# Side-chain swaps in a nanobody against a Bacillus cereus SLH domain-containing protein

Target, an SLH domain-containing protein from Bacillus cereus: MGDEHGNFRPKATLTRTEMAQVLTNAFDLQAKGSHTFNDVSANSWAKNAISAIQTNGITAGIGDNKFGPSMKVKREQYAQFLYKAILHDMEQGQQ

Starting nanobody (numbered sequentially, not by an antibody scheme): QVQLVESGGGLVQPGGSLRLSCAASGFTIGDAIMNWYRQVPGQGLEWVTSIFLDGDLFYADSVKGRFTVSRDNPKSTVSLQMNSLKPEDTGVYYCMALDFSRPVTYHWGQGTQVTVSS

Every structure and binding effect described here is a computational prediction, not a measurement.

## 1. p.Tyr106His

The first swap replaces Tyr106 in the binder's CDR3. The starting design cannot be placed reliably on the target, so the tyrosine has no assignable partners.

Carrying p.Tyr106His, the modeled complex appears more stable than the starting one. The binder now takes a defined position, with His106 against target Phe27. The smaller ring may fit beside this helix residue more easily than tyrosine does. This variant becomes the parent, the design on which further swaps are made.

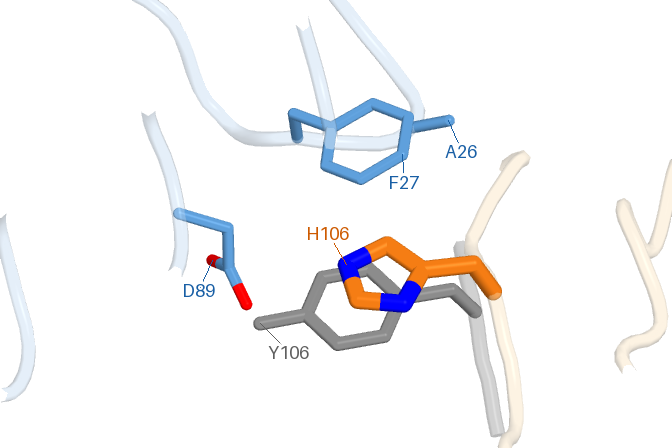
Close-up of p.Tyr106His, with the old side chain in gray, the new one in orange, and target Ala26, Phe27 and Asp89 in blue. These views use one predicted model apiece and draw its polar contacts as dashes; a bond that most other predictions lack is treated as absent in the text.

## 2. p.Asp31Glu

Binder Asp31, in CDR1, grazes Arg9 on a target loop. Glutamate keeps the negative charge and adds a methylene group.

When p.Asp31Glu is modeled, the stability of the complex is essentially unaffected. Glu31 makes no lasting contact with the target, which suggests that the light touch on Arg9 contributes little. The parent is retained.

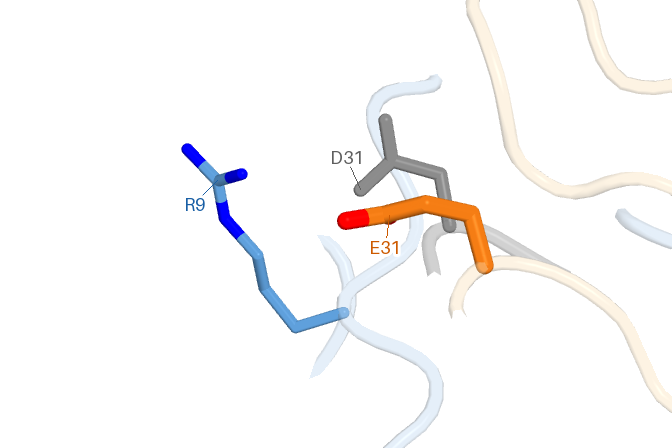
The p.Asp31Glu swap with target Arg9.

## 3. p.Asp31Gln

The same CDR1 aspartate, at the edge of target Arg9, now becomes a neutral amide.

Swapping in p.Asp31Gln is predicted to leave the nanobody a weaker binder, and its position on the target becomes uncertain. Since the similarly sized glutamate is tolerated, the lost charge is the likelier cause. An acid may attract target Arg9 even without steady contact. The swap is discarded.

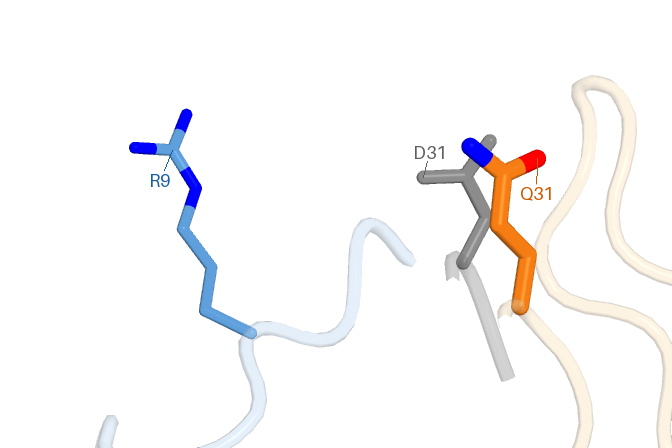
The p.Asp31Gln swap with target Arg9.

## 4. p.Phe100Thr

Binder Phe100, in CDR3, lies between target Pro10, on the loop, and target Val22, in a helix. Threonine is much shorter and branches next to the backbone.

The p.Phe100Thr swap makes predicted binding far weaker, and no dependable binding arrangement remains. Threonine probably lacks the reach to occupy the space between loop and helix. The parent keeps Phe100.

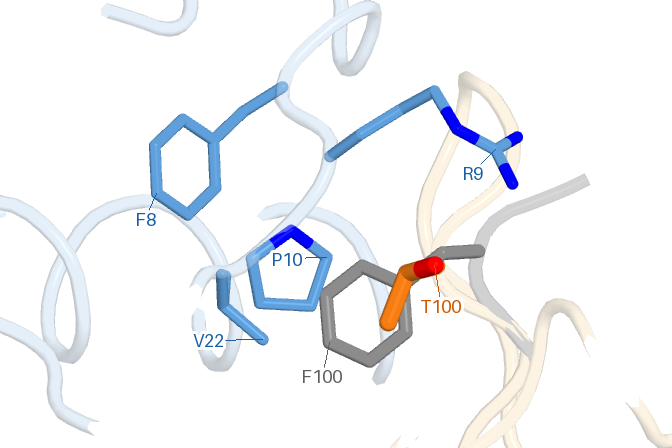
The p.Phe100Thr variant laid onto the parent's pose, with target Phe8, Arg9, Pro10 and Val22.

## 5. p.Asp56Ser + p.Phe58Val

Both swaps fall in the binder's CDR2. Asp56 has no regular partner on the target, while Phe58 rests against target Arg75.

Carrying p.Asp56Ser + p.Phe58Val, the modeled complex appears far more stable than the parent. Ser56 hydrogen-bonds to target Arg75, and Val58 contacts both Arg75 and its neighbor Glu76. A compact hydrophobic group may nestle against the aliphatic stems of these charged residues better than a broad ring does, although the gain cannot be assigned to either swap alone. Both are carried forward.

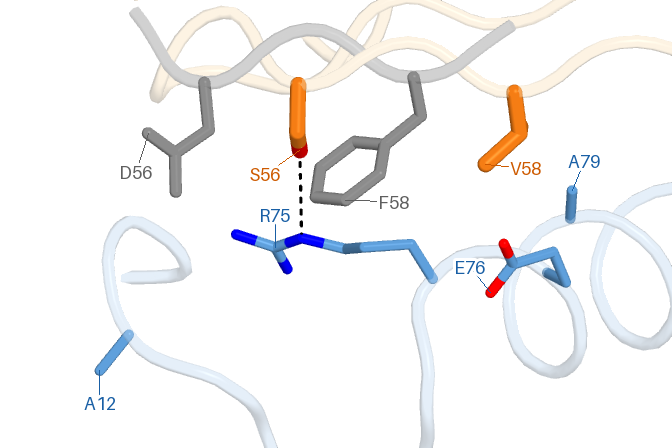
The p.Asp56Ser + p.Phe58Val swaps with target Ala12, Arg75, Glu76 and Ala79.

## 6. p.Asn35Lys + p.Asp54Val

Binder Asn35, in CDR1, just reaches target Leu82. Binder Asp54, in CDR2, forms a salt bridge with target Arg75.

When p.Asn35Lys + p.Asp54Val is modeled, the complex is strongly destabilized, and the binder has no well-defined placement. Valine cannot maintain the salt bridge, and lysine brings a long, charged side chain toward a hydrophobic residue. Either could account for the loss, and neither is kept.

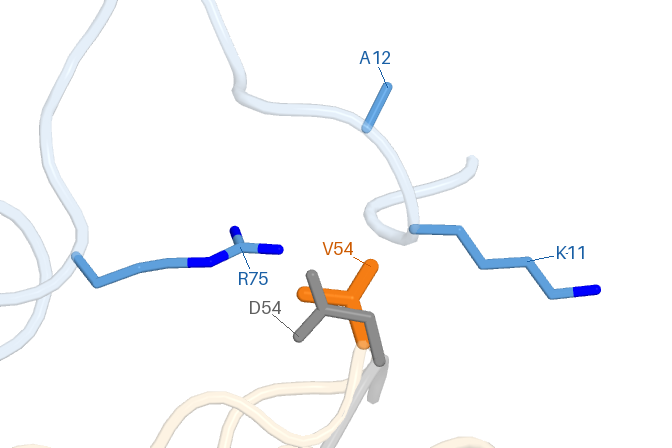
The p.Asp54Val swap, with the variant laid onto the parent's pose and target Lys11, Ala12 and Arg75 drawn.

## 7. p.Asp54Tyr

Here binder Asp54, the charge partner of target Arg75, is replaced on its own by a large, neutral aromatic residue.

Swapping in p.Asp54Tyr is expected to leave the nanobody a much weaker binder, with no credible docked structure. Tyrosine can stack against arginine in some settings, but here it apparently cannot stand in for a small carboxylate. Lost charge and added bulk may both contribute. Asp54 stays.

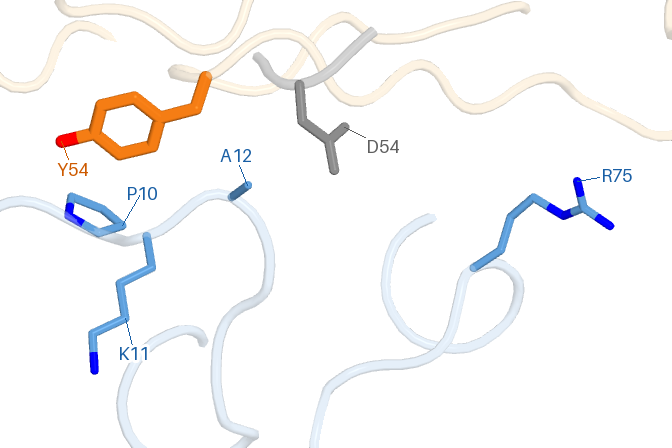
The p.Asp54Tyr swap with target Pro10, Lys11, Ala12 and Arg75.

## 8. p.Asn35Arg

This variant changes only binder Asn35, whose contact with target Leu82 is marginal.

The p.Asn35Arg swap makes computed binding far weaker, and the binder's orientation is left unresolved. Arginine probably crowds the hydrophobic helix face around target Leu82 and buries a charge without a partner, as lysine may in variant 6. A residue that makes little contact can still have little room to grow. The parent is unchanged.

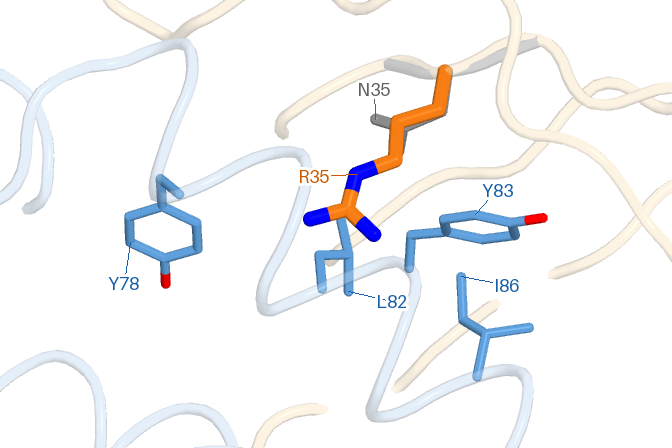
The p.Asn35Arg variant laid onto the parent's pose, with target Tyr78, Leu82, Tyr83 and Ile86.

## 9. p.Asp54Trp + p.Arg102Ser

Binder Asp54, paired with target Arg75, becomes tryptophan. Binder Arg102, a CDR3 residue that brushes target Asn7, is shortened to serine.

Carrying p.Asp54Trp + p.Arg102Ser, the modeled complex appears far less stable than the parent, and its contacts cannot be assigned reliably. By analogy with variant 7, trading the salt bridge for a bulky ring is the likely cause, though the serine's effect is not separated. Both swaps are dropped.

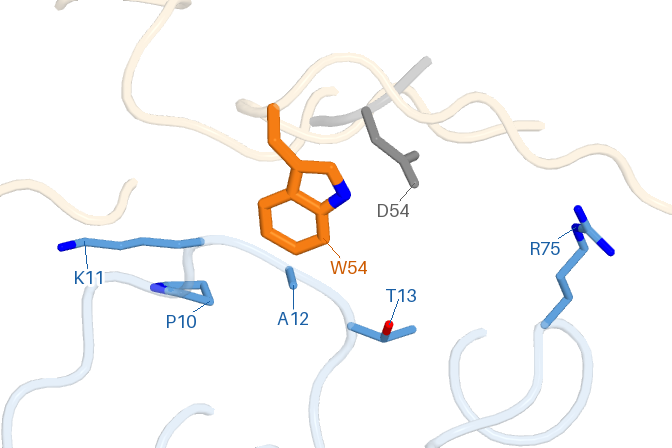
The p.Asp54Trp swap with target Pro10, Lys11, Ala12, Thr13 and Arg75.

## 10. p.Asp54Thr + p.Leu98Ile

Threonine replaces binder Asp54 opposite target Arg75. In CDR3, binder Leu98, which sits against target Leu82, becomes its isomer isoleucine.

When p.Asp54Thr + p.Leu98Ile is modeled, the complex is greatly destabilized and no longer has a settled geometry. Threonine is close to aspartate in size but uncharged, while isoleucine reshapes a hydrophobic contact. This variant alone cannot show which matters more, and the parent stands.

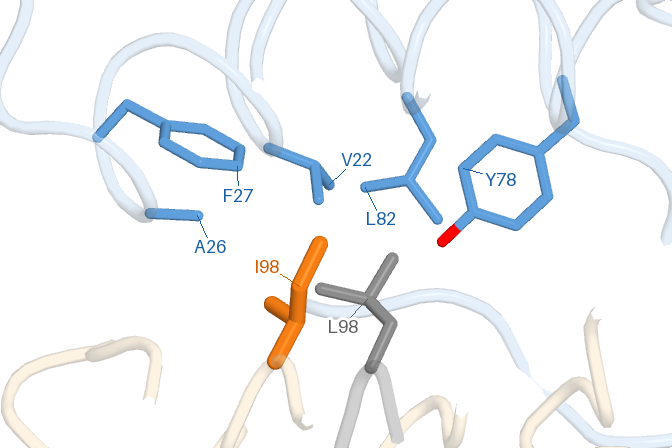
The p.Leu98Ile swap of the double variant, with target Val22, Ala26, Phe27, Tyr78 and Leu82.

## 11. p.Leu98Ile

The swap at binder Leu98, against target Leu82, is now made with binder Asp54 intact.

Swapping in p.Leu98Ile alone is predicted to leave the nanobody a far weaker binder, again without a trustworthy placement. The two residues have the same size and similar hydrophobicity, so shape is the probable cause: branching closer to the backbone may spoil the fit or shift CDR3. This swap suffices to explain variant 10, leaving the effect of threonine at binder position 54 unknown. Leu98 is retained.

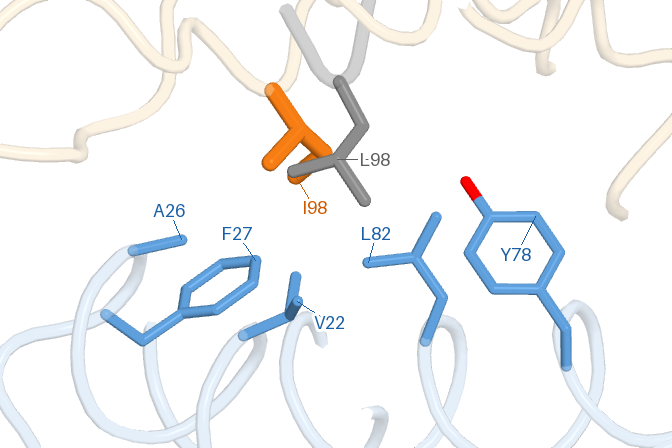
The single p.Leu98Ile swap with target Val22, Ala26, Phe27, Tyr78 and Leu82.

## 12. p.Ser56Asp + p.Val58Ser

In the parent's CDR2, Ser56 hydrogen-bonds to target Arg75, and Val58 lies against target Arg75 and Glu76. This variant restores the original aspartate at position 56 and puts a small polar residue at position 58.

Together, the swaps make predicted binding far weaker. Asp56 forms a salt bridge with target Arg75, but Ser58 loses steady contact with the target. The new ion pair evidently does not rescue the variant. Lost hydrophobic packing is a plausible cause, although the aspartate may also be unfavorable. Neither swap is adopted.

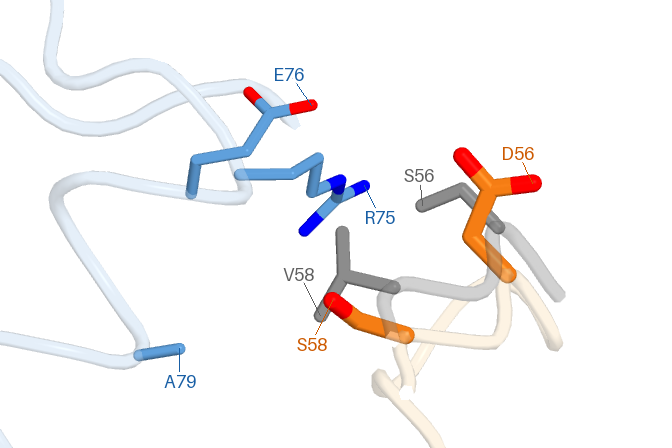
The p.Ser56Asp + p.Val58Ser swaps with target Arg75, Glu76 and Ala79.

## 13. p.Arg102Gln

Binder Arg102, in glancing contact with target Asn7, gives up its positive charge but stays polar.

Carrying p.Arg102Gln, the modeled complex appears about as stable as the parent. Gln102 skims target Asn7 and Phe8. The position seems peripheral, with no need for a charge, which fits the view that the tryptophan drives the loss in variant 9. The parent keeps Arg102.

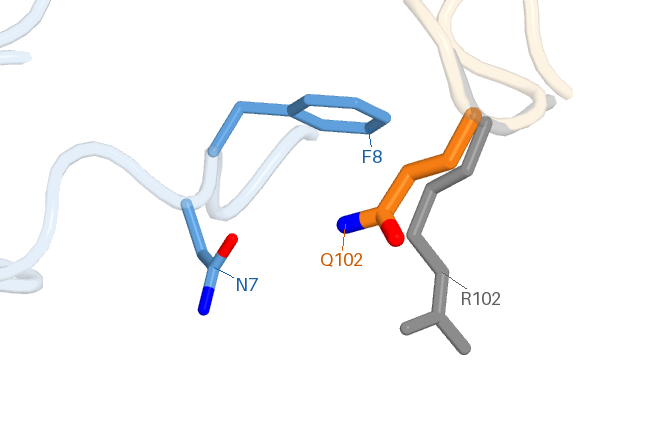
The p.Arg102Gln swap with target Asn7 and Phe8.

## 14. p.Phe100Gln

Binder Phe100, which contacts target Pro10 and Val22, is replaced by a flexible side chain with a polar tip.

When p.Phe100Gln is modeled, the complex is stabilized. Gln100 keeps the contact with target Pro10 but not Val22, and binder Val104 comes away from target Asn25. These contacts do not explain the gain. Set beside the threonine of variant 4, the result suggests that this position needs reach more than aromatic character. The variant becomes the parent.

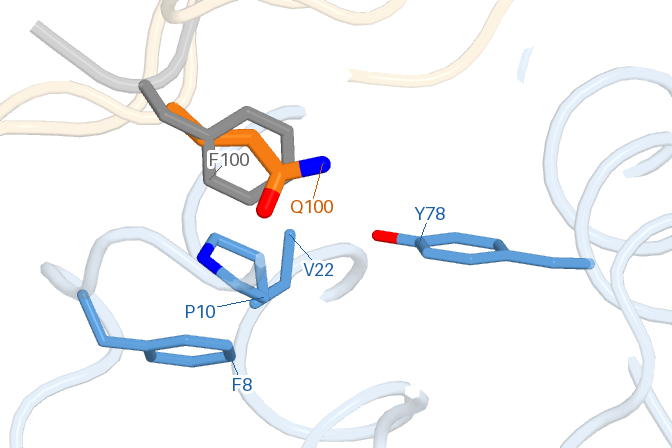
The p.Phe100Gln swap with target Phe8, Pro10, Val22 and Tyr78.

## 15. p.Phe52Asp + p.Leu53Phe

Two adjacent CDR2 residues change. Binder Phe52 lies against target Arg75 and Tyr78, and binder Leu53 against target Pro10.

Swapping in p.Phe52Asp + p.Leu53Phe is expected to leave the nanobody a much weaker binder, and the model finds no convincing complex. Aspartate could in principle pair with target Arg75, but it lacks the ring that covers Arg75 and Tyr78. Phenylalanine at binder position 53 may also crowd the target loop. The two effects are not separated, and both swaps are set aside.

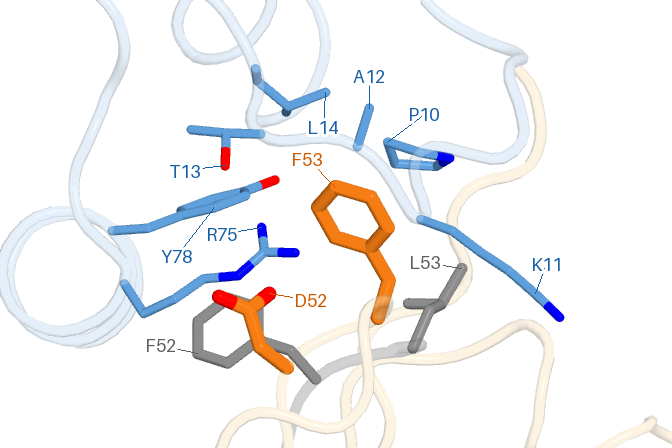
The p.Phe52Asp + p.Leu53Phe variant laid onto the parent's pose, with target Pro10, Lys11, Ala12, Thr13, Leu14, Arg75 and Tyr78.

## 16. p.Ser56Thr

In the current parent, binder Ser56 makes only faint contact with target Arg75. Threonine keeps the hydroxyl and adds a methyl group.

The p.Ser56Thr swap makes no appreciable difference to predicted binding. Thr56 sits more fully against target Arg75, yet brings no benefit, suggesting that either small hydroxyl residue serves here. Ser56 remains.

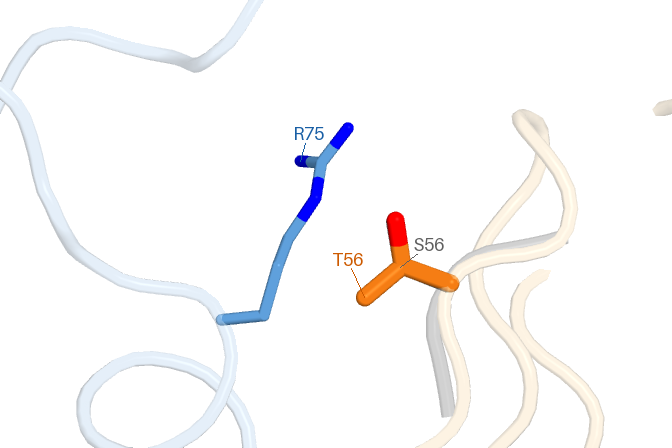
The p.Ser56Thr swap with target Arg75.

## 17. p.Leu53Pro + p.Val104Glu

Binder Leu53, in CDR2, contacts target Pro10. Binder Val104, in CDR3, rests on the helix residues Val22 and Ala26 of the target.

Carrying p.Leu53Pro + p.Val104Glu, the modeled complex appears more stable than the parent. Pro53 meets target Pro10 and Lys11. Glu104 preserves the valine's contacts and also lies along target Asn25, hydrogen-bonding to it. Elsewhere, binder Asp31 gains contact with target Pro10, binder Leu98 with target Tyr78, and binder Gln100 with target Phe8.

Proline may stiffen CDR2 in a suitable shape, while glutamate offers both an aliphatic stem and a hydrogen-bonding tip. Neither is tested alone, so the credit belongs to the pair, which is carried forward.

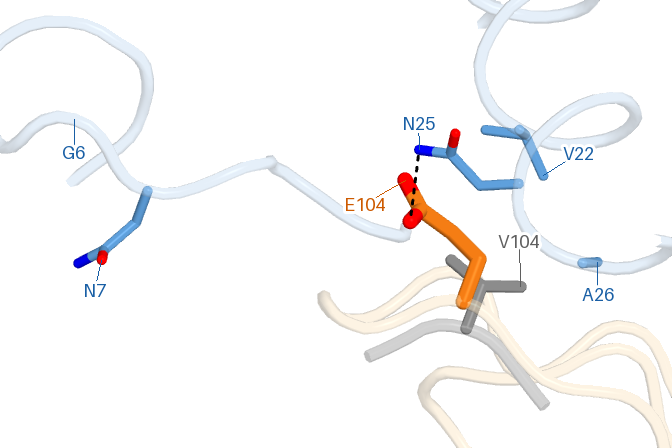
The p.Val104Glu swap with target Gly6, Asn7, Val22, Asn25 and Ala26.

## 18. p.Gln100Phe

Binder Gln100 now lies against target Phe8 and hydrogen-bonds to target Tyr78. This swap restores the original phenylalanine.

When p.Gln100Phe is modeled, the complex is destabilized. Phe100 contacts target Val22 and Ala26 instead, and binder Thr105 gains packing on Ala26 and a hydrogen bond to its backbone. However, binder Asp31, Asp54 and Leu98 lose their packing on target Pro10, Lys11 and Tyr78, respectively. The ring cannot supply the glutamine's hydrogen bond and seems to draw the binder toward the helix at the expense of the loop. Gln100 is kept.

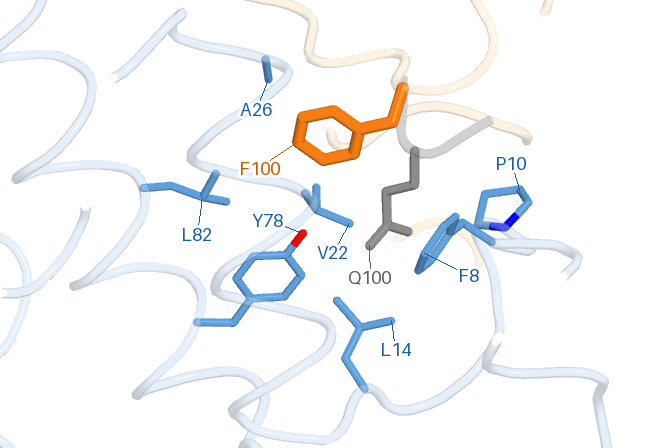
The p.Gln100Phe swap with target Phe8, Pro10, Leu14, Val22, Ala26, Tyr78 and Leu82.

## Final design and the target's preferences

The best design overall is variant 17, which carries p.Leu53Pro + p.Asp56Ser + p.Phe58Val + p.Phe100Gln + p.Val104Glu + p.Tyr106His. It is predicted to bind far better than the starting nanobody, through a confidently modeled interface.

Final sequence: QVQLVESGGGLVQPGGSLRLSCAASGFTIGDAIMNWYRQVPGQGLEWVTSIFPDGSLVYADSVKGRFTVSRDNPKSTVSLQMNSLKPEDTGVYYCMALDQSRPETHHWGQGTQVTVSS

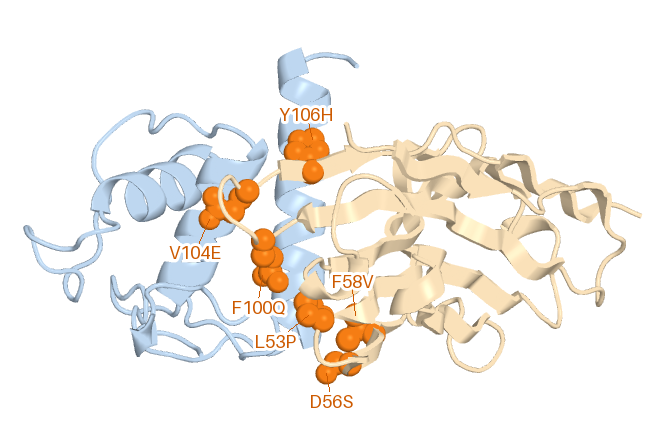
The whole final complex, with the target in pale blue, the binder in pale orange and side chains that differ from the start as orange spheres.

The predictions favor a largely hydrophobic cover over the target's helices. Binder Leu98 fits among target Val22, Tyr78 and Leu82, and binder His106 meets target Phe27. Several binder residues that are never varied complete this surface: Ile33 on target Tyr78, Trp47 on target Ala79 and Tyr83, Tyr37 on target Tyr83 and Ile86, and Met96 and Trp108 on Ile86. Binder Leu45 contacts target Met90 and makes a backbone hydrogen bond to Tyr83.

Around target Arg75, the models favor one well-placed acid, binder Asp54, supported by nonpolar packing from binder Phe52 and Val58, with serine or threonine at position 56. Toward the target loop and helix edge, they favor long side chains with polar tips: binder Gln100 for target Tyr78 and binder Glu104 for target Asn25. The glutamate is supported only in combination with binder Pro53, which lies against target Pro10 and Lys11. Binder position 31 prefers an acid, while position 102 accepts arginine or glutamine.

The predictions argue against a long basic residue at binder position 35, a neutral aromatic ring at 54, and branching next to the backbone at 98 or 100. They also disfavor the combinations that strip the nonpolar side chain from 52 or 58, even when a new acid is offered to target Arg75.